The target is a DUF2442 domain-containing protein from Pelomicrobium: MDPLLCQVAEVRAEANYVLWLRFENGVEGRVHLGPLVGKGKFRAWLDEDAFQEVSIDPHGNMLSWESGIELDADVLYYDLINKAKLAVH

The starting design is a 93-residue minibinder: HSAALSRLALQYFDFMLSTPEPRRTLRRFASLFADDLSESQLDELVDRMMKRVERLKKEREARSEISREELESDFRRFFDEFERIRAEILRRN

Computed backbone of the complex, before any changes:
């Protein structure tokens, strides 16, 4: 159901290949991408500065890097809200 | 090897089975995790995998709950198939 979607409002690349994300409805959280580094497309992130150059593409609710890597913020949002559900008793 | 690679890929898979537009998610997944394929090869991979994705979505709708273990098991079978088809496509070049 599309109600599980929310536009990403802000992204910050933090140390150790962590992204901090905030969505327009106030949901926020961190995604740990370090274990991807060096594999396939993610070889671009062996350059730590390349990881820092993340931006938001509002037309597709996408996170993009200059290297050409694109991640769906919808998937990351779904992951964050599911973590909240799993934390409930 | 990687728990977080497995986690991102698993979350793409879980979202894929929940979204009304699974082909779009599958195409993006393939672009990330089969990055050695051309655009036409990605399209073939997606076409071949879509029948399994549609079957899995129907199965999820028929179940009232799915455990984490079931999700991970379904993902493992999905990803094994994905990798097998990717390898077949590459061999034909």
């Amino acid at each position: 159901m599309d109600p599980l979607l929310c536009q990403v409002a802000e992204v910050r690349a933090e140390a150790n290949y962590v992204l901090w994300l905030r969505f327009e409805n106030g949901v926020e959280g961190r995604v740990h991408l370090g274990p991807l580094v060096g594999k396939g497309k993610f070889r671009a992130w062996l350059d730590e500065d390349a990881f820092q150059e993340v931006s938001i593409d509002p037309h597709g609710n996408m996170l993009s890097w200059e290297s050409g890597i694109e991640l769906d913020a919808d998937v990351l949002y779904y992951d964050l809200i599911n973590k909240a559900k799993l934390a409930v008793h | 090897h990687s728990a977080a690679l497995s986690r991102l890929a698993l979350q793409y898979f879980d979202f894929m089975l929940s979204t009304p537009e699974p082909r779009r998610t599958l195409r993006r997944f393939a672009s990330l995790f089969a990055d050695d394929l051309s655009e036409s090869q990605l399209d073939e991979l997606v076409d071949r995998m879509m029948k399994r994705v549609e079957r899995l979505k129907k199965e999820r709708e028929a179940r009232s709950e799915i455990s984490r273990e079931e999700l991970e098991s379904d993902f493992r079978r999905f990803f094994d198939e994905f990798e097998r088809i990717r390898a077949e496509i590459l061999r034909r070049n």

The site on the target mixes hydrophobic side chains (Leu36, Met62, Leu71, Val75, Tyr78) with acidic ones (Glu70, Asp72, Asp74, Asp79), with Lys41 to one side. The binder meets it with its first two helices and the loop after the second. All structures and outcomes here are computed predictions, untested by experiment.

When Tyr12 to Arg and Arg28 to Tyr are introduced, the predicted complex is far weaker. In the starting design, Tyr12 hydrogen-bonds to the backbone and side chain of target Asp72, while Arg28 forms salt bridges with target Glu70 and Asp72. The variant cannot be placed reliably, which suggests that the ring and the charge cannot simply trade places.

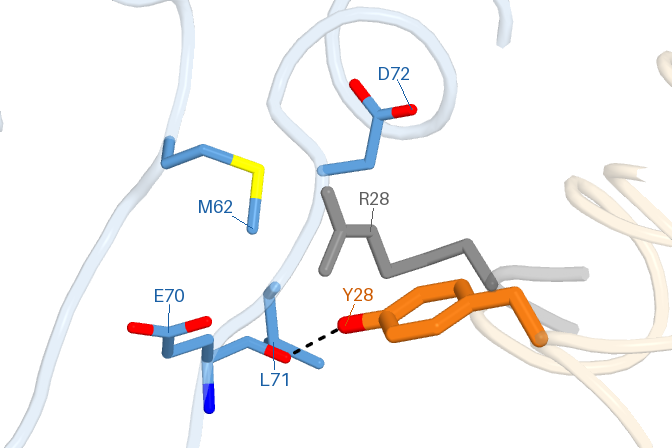
Arg28 to Tyr near target Met62, Glu70 and Asp72, with the old side chain gray, the new one orange and the target's residues blue. Each close-up shows one of several predicted models, with close polar atoms joined by dashes; the discussion ignores those that don't recur across predictions.

With Phe15 to Val and Leu32 to Arg applied, predicted binding is greatly reduced. Phe15 normally lies against target Asp74, Val75 and Tyr78, and Leu32 against target Leu71. No dependable arrangement emerges for the variant. Shrinking one hydrophobic side chain and charging the other could each be costly.

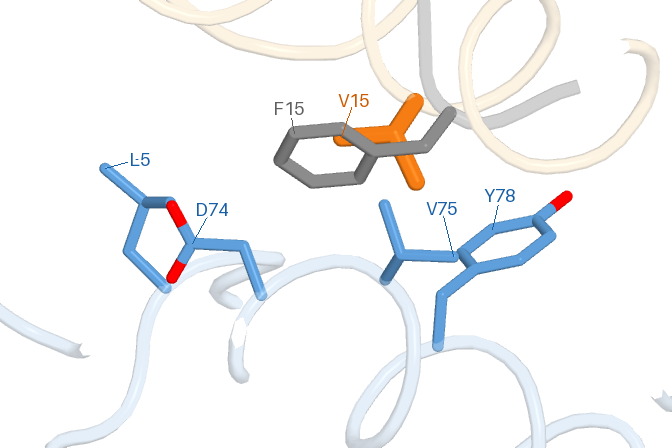
Phe15 to Val beside target Asp74, Val75 and Tyr78.

Versus the best design so far, Phe15 to His with Asp35 to Gln is predicted to bind far worse. His15 still meets target Val75 and Tyr78 but loses Asp74. Gln35 keeps the aspartate's contacts with target Gly40 and Lys41, though binder Ser31 loses its hydrogen bond to that lysine. A more polar ring may suit the patch poorly, and the lost charge near Lys41 may also matter.

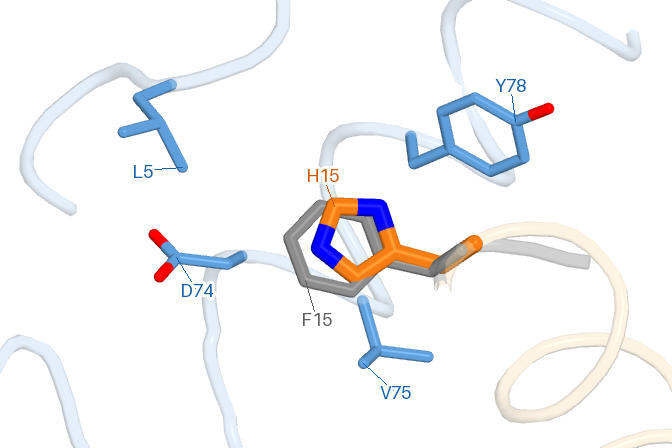
Phe15 to His beside target Asp74, Val75 and Tyr78.

With Arg28 to Phe and Leu32 to Lys in place, the binder is expected to fall far short of the best design so far. Phenylalanine cannot form the arginine's salt bridges, and lysine brings a charge to the spot facing target Leu71. Both are plausible causes, but the variant's placement is too uncertain to show new contacts.

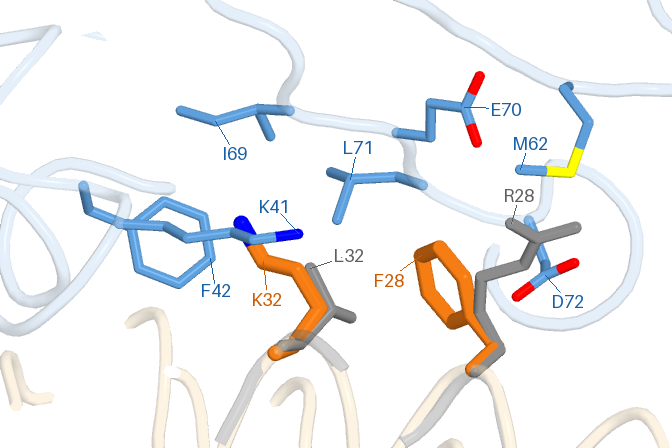
Arg28 to Phe and Leu32 to Lys, laid onto the earlier design's pose, near target Met62, Glu70, Leu71 and Asp72.

Leu32 to Ile with Phe33 to Met weakens predicted affinity. Ile32 only grazes target Leu71, Phe42 and Glu70, and Met33 loses the phenylalanine's slight contact with target Leu36 and Phe42. Binder Asp35 also slips off target Gly40. Both new residues are hydrophobic, so shape may be the issue.

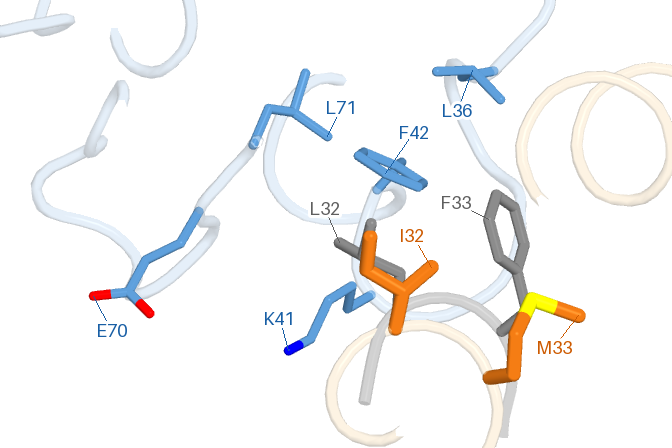
Leu32 to Ile and Phe33 to Met near target Leu36, Phe42 and Leu71.

When Asp14 to Glu and Ser18 to Gly are introduced, the modelled complex is weaker. Glu14 still rests against target Tyr78, but Gly18 gives up the serine's hydrogen bond and contact with that tyrosine. This is the likelier cause, and glycine also tends to destabilize helices.

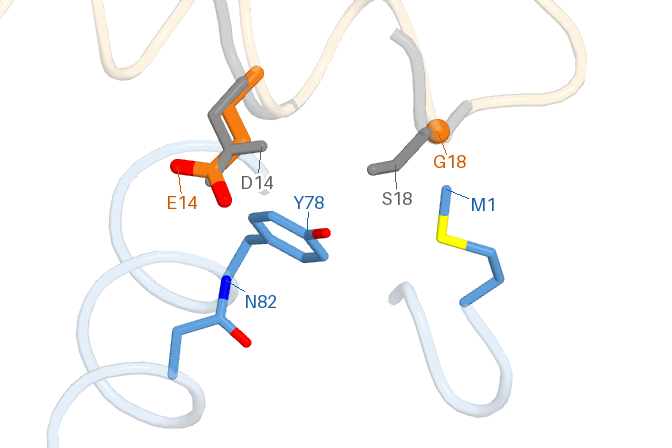
Asp14 to Glu and Ser18 to Gly around target Tyr78.

With His1 to Gln and Ser2 to Ala applied, predicted binding is about the same. The old residues only brush target Lys39 and the new ones make no lasting contact, so this tip of the binder seems to contribute little. Neither mutation is kept.

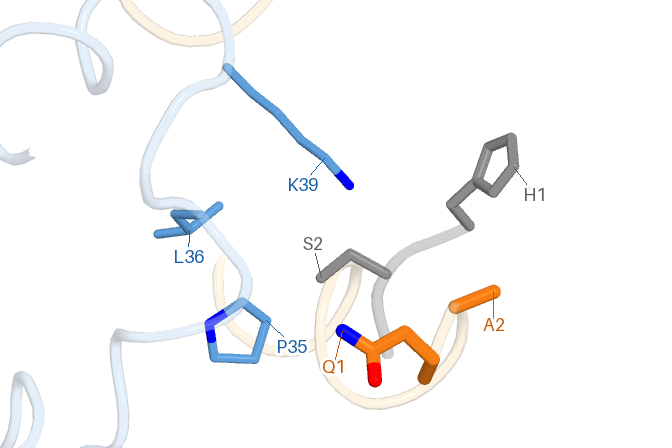
His1 to Gln and Ser2 to Ala near target Pro35, Leu36 and Lys39.

Versus the best design so far, Ser6 to Thr with Pro20 to Arg is predicted to bind better. Ser6 has no stable contact, whereas Thr6, with its extra methyl group, reaches target Pro35 and Leu36. Arg20 lies against target Asp2, which the proline only skims, and their opposite charges may help. Either mutation could be responsible, and both are carried forward.

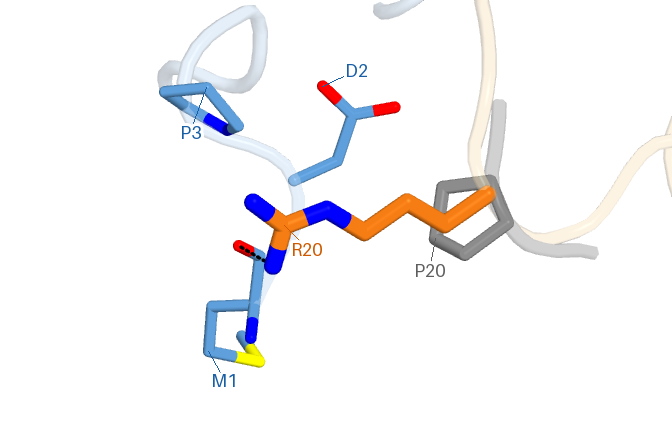
Pro20 to Arg beside target Met1, Asp2 and Pro3.

With Tyr12 to Leu and Asp14 to Ser in place, the binder is expected to do far worse than the best design so far. Leu12 keeps contact with target Val75 but loses both hydrogen bonds to Asp72. Ser14 gains a hydrogen bond to target Tyr78 as binder Ser18 loses its own, and binder Leu8 leaves target Leu71. Hydrophobicity alone seems insufficient at position 12.

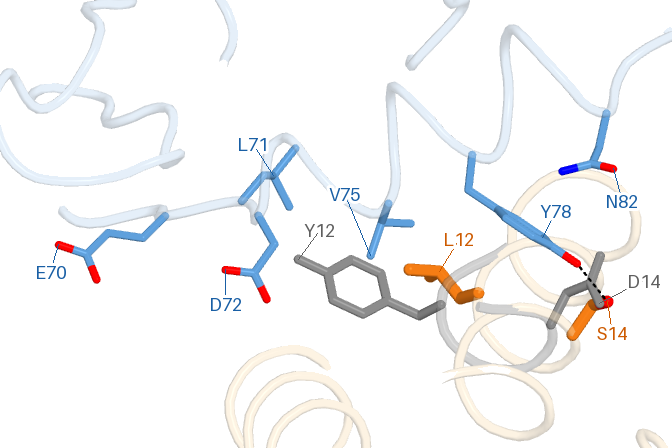
Tyr12 to Leu and Asp14 to Ser near target Asp72, Val75 and Tyr78.

Gln11 to Val with Phe33 to Met lowers predicted affinity. Val11 touches target Asp79 as the glutamine does, while position 33 trades target Leu36 for Lys39. Amid other shifts, binder Leu8 exchanges target Leu71 for Leu76, and binder Asp35 swaps its bond to the target Lys41 backbone for a salt bridge with Arg43. The interface appears to settle differently, with no single clear cause.

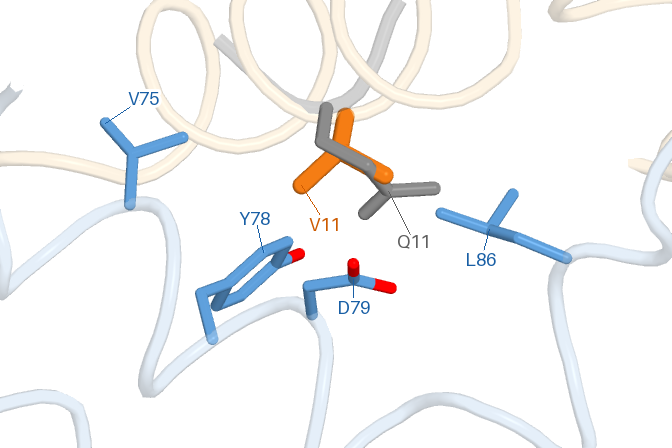
Gln11 to Val near target Val75, Tyr78 and Asp79.

When Tyr12 to Val and Asp35 to Trp are introduced, the predicted complex is much weaker. Val12 retains only target Val75, again abandoning Asp72. Trp35 stays against target Gly40 and Lys41 but lacks the hydrogen bond to the lysine's backbone. Losing polar links at two separate places probably loosens the fit.

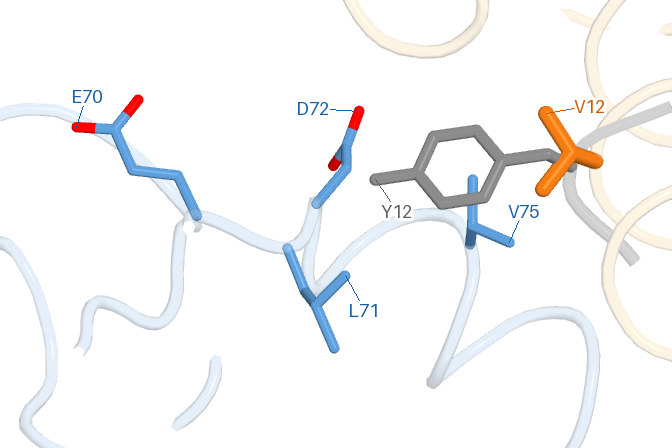
Tyr12 to Val near target Asp72 and Val75.

With Gln11 to Met and Asp14 to Gln applied, computed binding is roughly maintained. Met11 adds target Val31 and Leu76 to the existing contact with Asp79, and Gln14 stays against target Tyr78. The extra hydrophobic contact brings no net gain in this pairing, which is not kept.

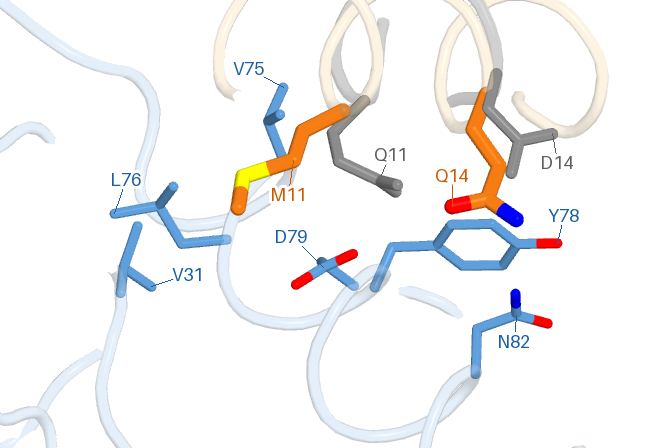
Gln11 to Met and Asp14 to Gln near target Val31, Leu76, Tyr78 and Asp79.

Versus the best design so far, Gln11 to Met with Lys58 to Ala is predicted to bind better. The flexible, nonpolar methionine again reaches target Leu76 as well as Asp79. Position 58, in the third helix, has no lasting target contact before or after. Met11 is the visible change, but the previous design also has it, so the contacts do not fully explain the gain. Both mutations are carried forward.

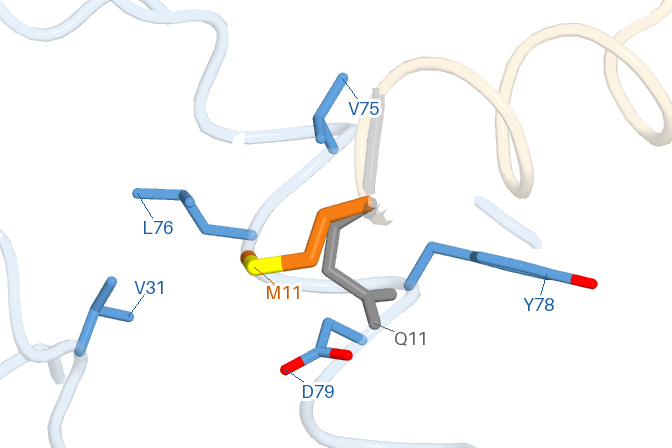
Gln11 to Met near target Val31, Leu76 and Asp79.

With Arg24 to Ile and Phe33 to Gln in place, the binder is expected to underperform the best design so far. Arg24 lightly touches target Asp72 and Asp74, Phe33 lightly touches target Leu36 and Phe42, and neither replacement keeps a stable contact. These small losses explain little, though removing a positive charge near two acids may count.

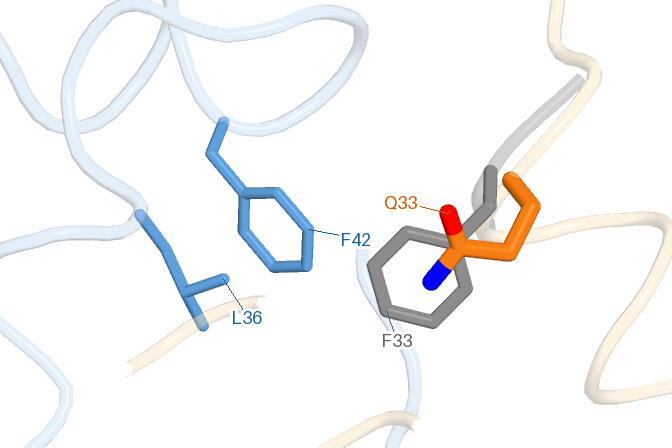
Phe33 to Gln near target Leu36 and Phe42.

Asp14 to Asn with Glu21 to Asn leaves predicted affinity about as it is. Asn14 only skims target Tyr78 and Asn82, position 21 makes no lasting contact either way, and binder Met11 picks up target Val31. A negative charge seems dispensable at position 14. Neither mutation is kept.

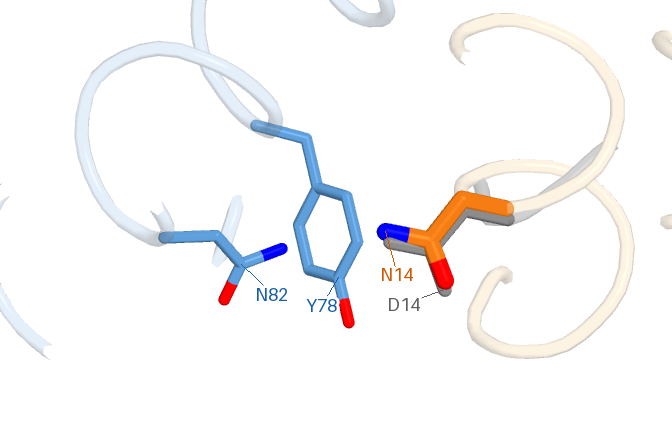
Asp14 to Asn beside target Tyr78 and Asn82.

When Leu8 to Asp and Arg20 to Lys are introduced, the modelled complex is far weaker. Leu8 sits against target Leu36 and Leu71, whereas Asp8 loses Leu71 and brings a negative charge close to target Asp79. Binder Met11 also loses target Leu76, and binder Tyr12 part of its hold on target Asp72. Lys20, like Arg20 in the current model, only grazes target Asp2, so the aspartate is the likelier cause.

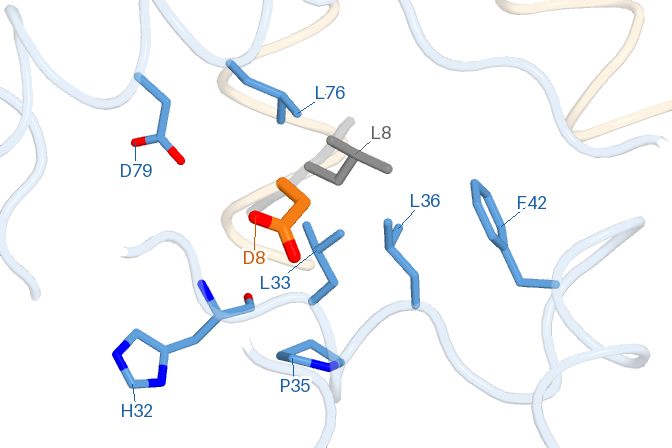
Leu8 to Asp near target Leu36, Leu76 and Asp79.

With Arg7 to Tyr and Ser18 to Ile applied, predicted binding is reduced. Tyr7 replaces the arginine's like-charge encounter with target Lys83 by a hydrogen bond, but gives up the salt bridge to target Asp79. Ile18 touches target Leu4 and Tyr78 without the serine's hydrogen bond. The lost polar links seem to outweigh the gains.

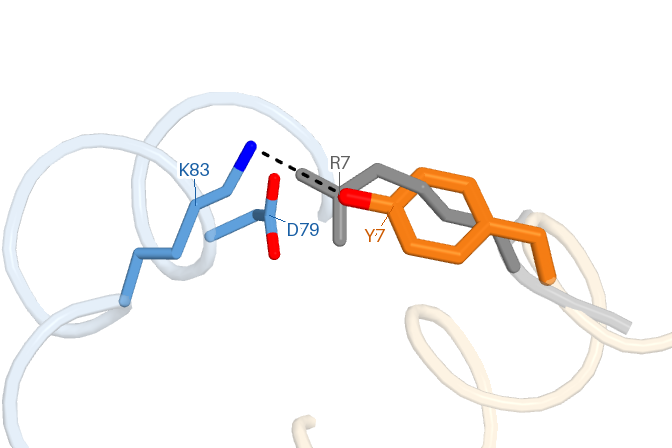
Arg7 to Tyr beside target Asp79 and Lys83.

The best design overall carries Ser6 to Thr, Gln11 to Met, Pro20 to Arg and Lys58 to Ala, and is predicted to bind far better than the start: HSAALTRLALMYFDFMLSTREPRRTLRRFASLFADDLSESQLDELVDRMMKRVERLKAEREARSEISREELESDFRRFFDEFERIRAEILRRN

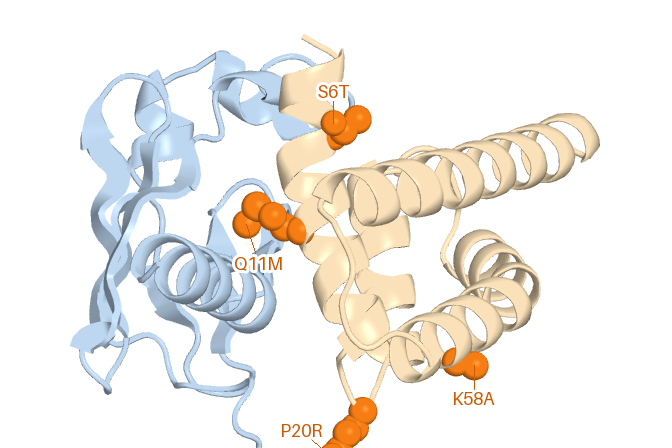
The whole final complex, with the target pale blue, the binder pale orange and the side chains that differ from the start as orange spheres.

The final interface is modelled with confidence, although of the four new residues only Met11 is among its main contacts. Since the mutations come in pairs, preferences at single positions remain inferences.

The predictions favor a hydrophobic center on the binder: Leu8 against target Leu36 and Leu71, Leu32 against target Leu71, Phe15 against target Val75 and Tyr78, and perhaps Met11 reaching target Leu76. Around it they favor specific polar partners: Tyr12 and Arg28 for target Asp72, Arg28 also for Glu70, Arg7 for target Asp79, Ser18 for target Tyr78, and Ser31 and Asp35 for target Lys41. Binder positions 1, 2, 14 and 21 appear to tolerate modest changes. The predictions argue against putting charges at positions 8 or 32, shrinking the aromatic residues at 12 or 15, replacing Phe33, and trading established hydrogen bonds or salt bridges for nonpolar bulk.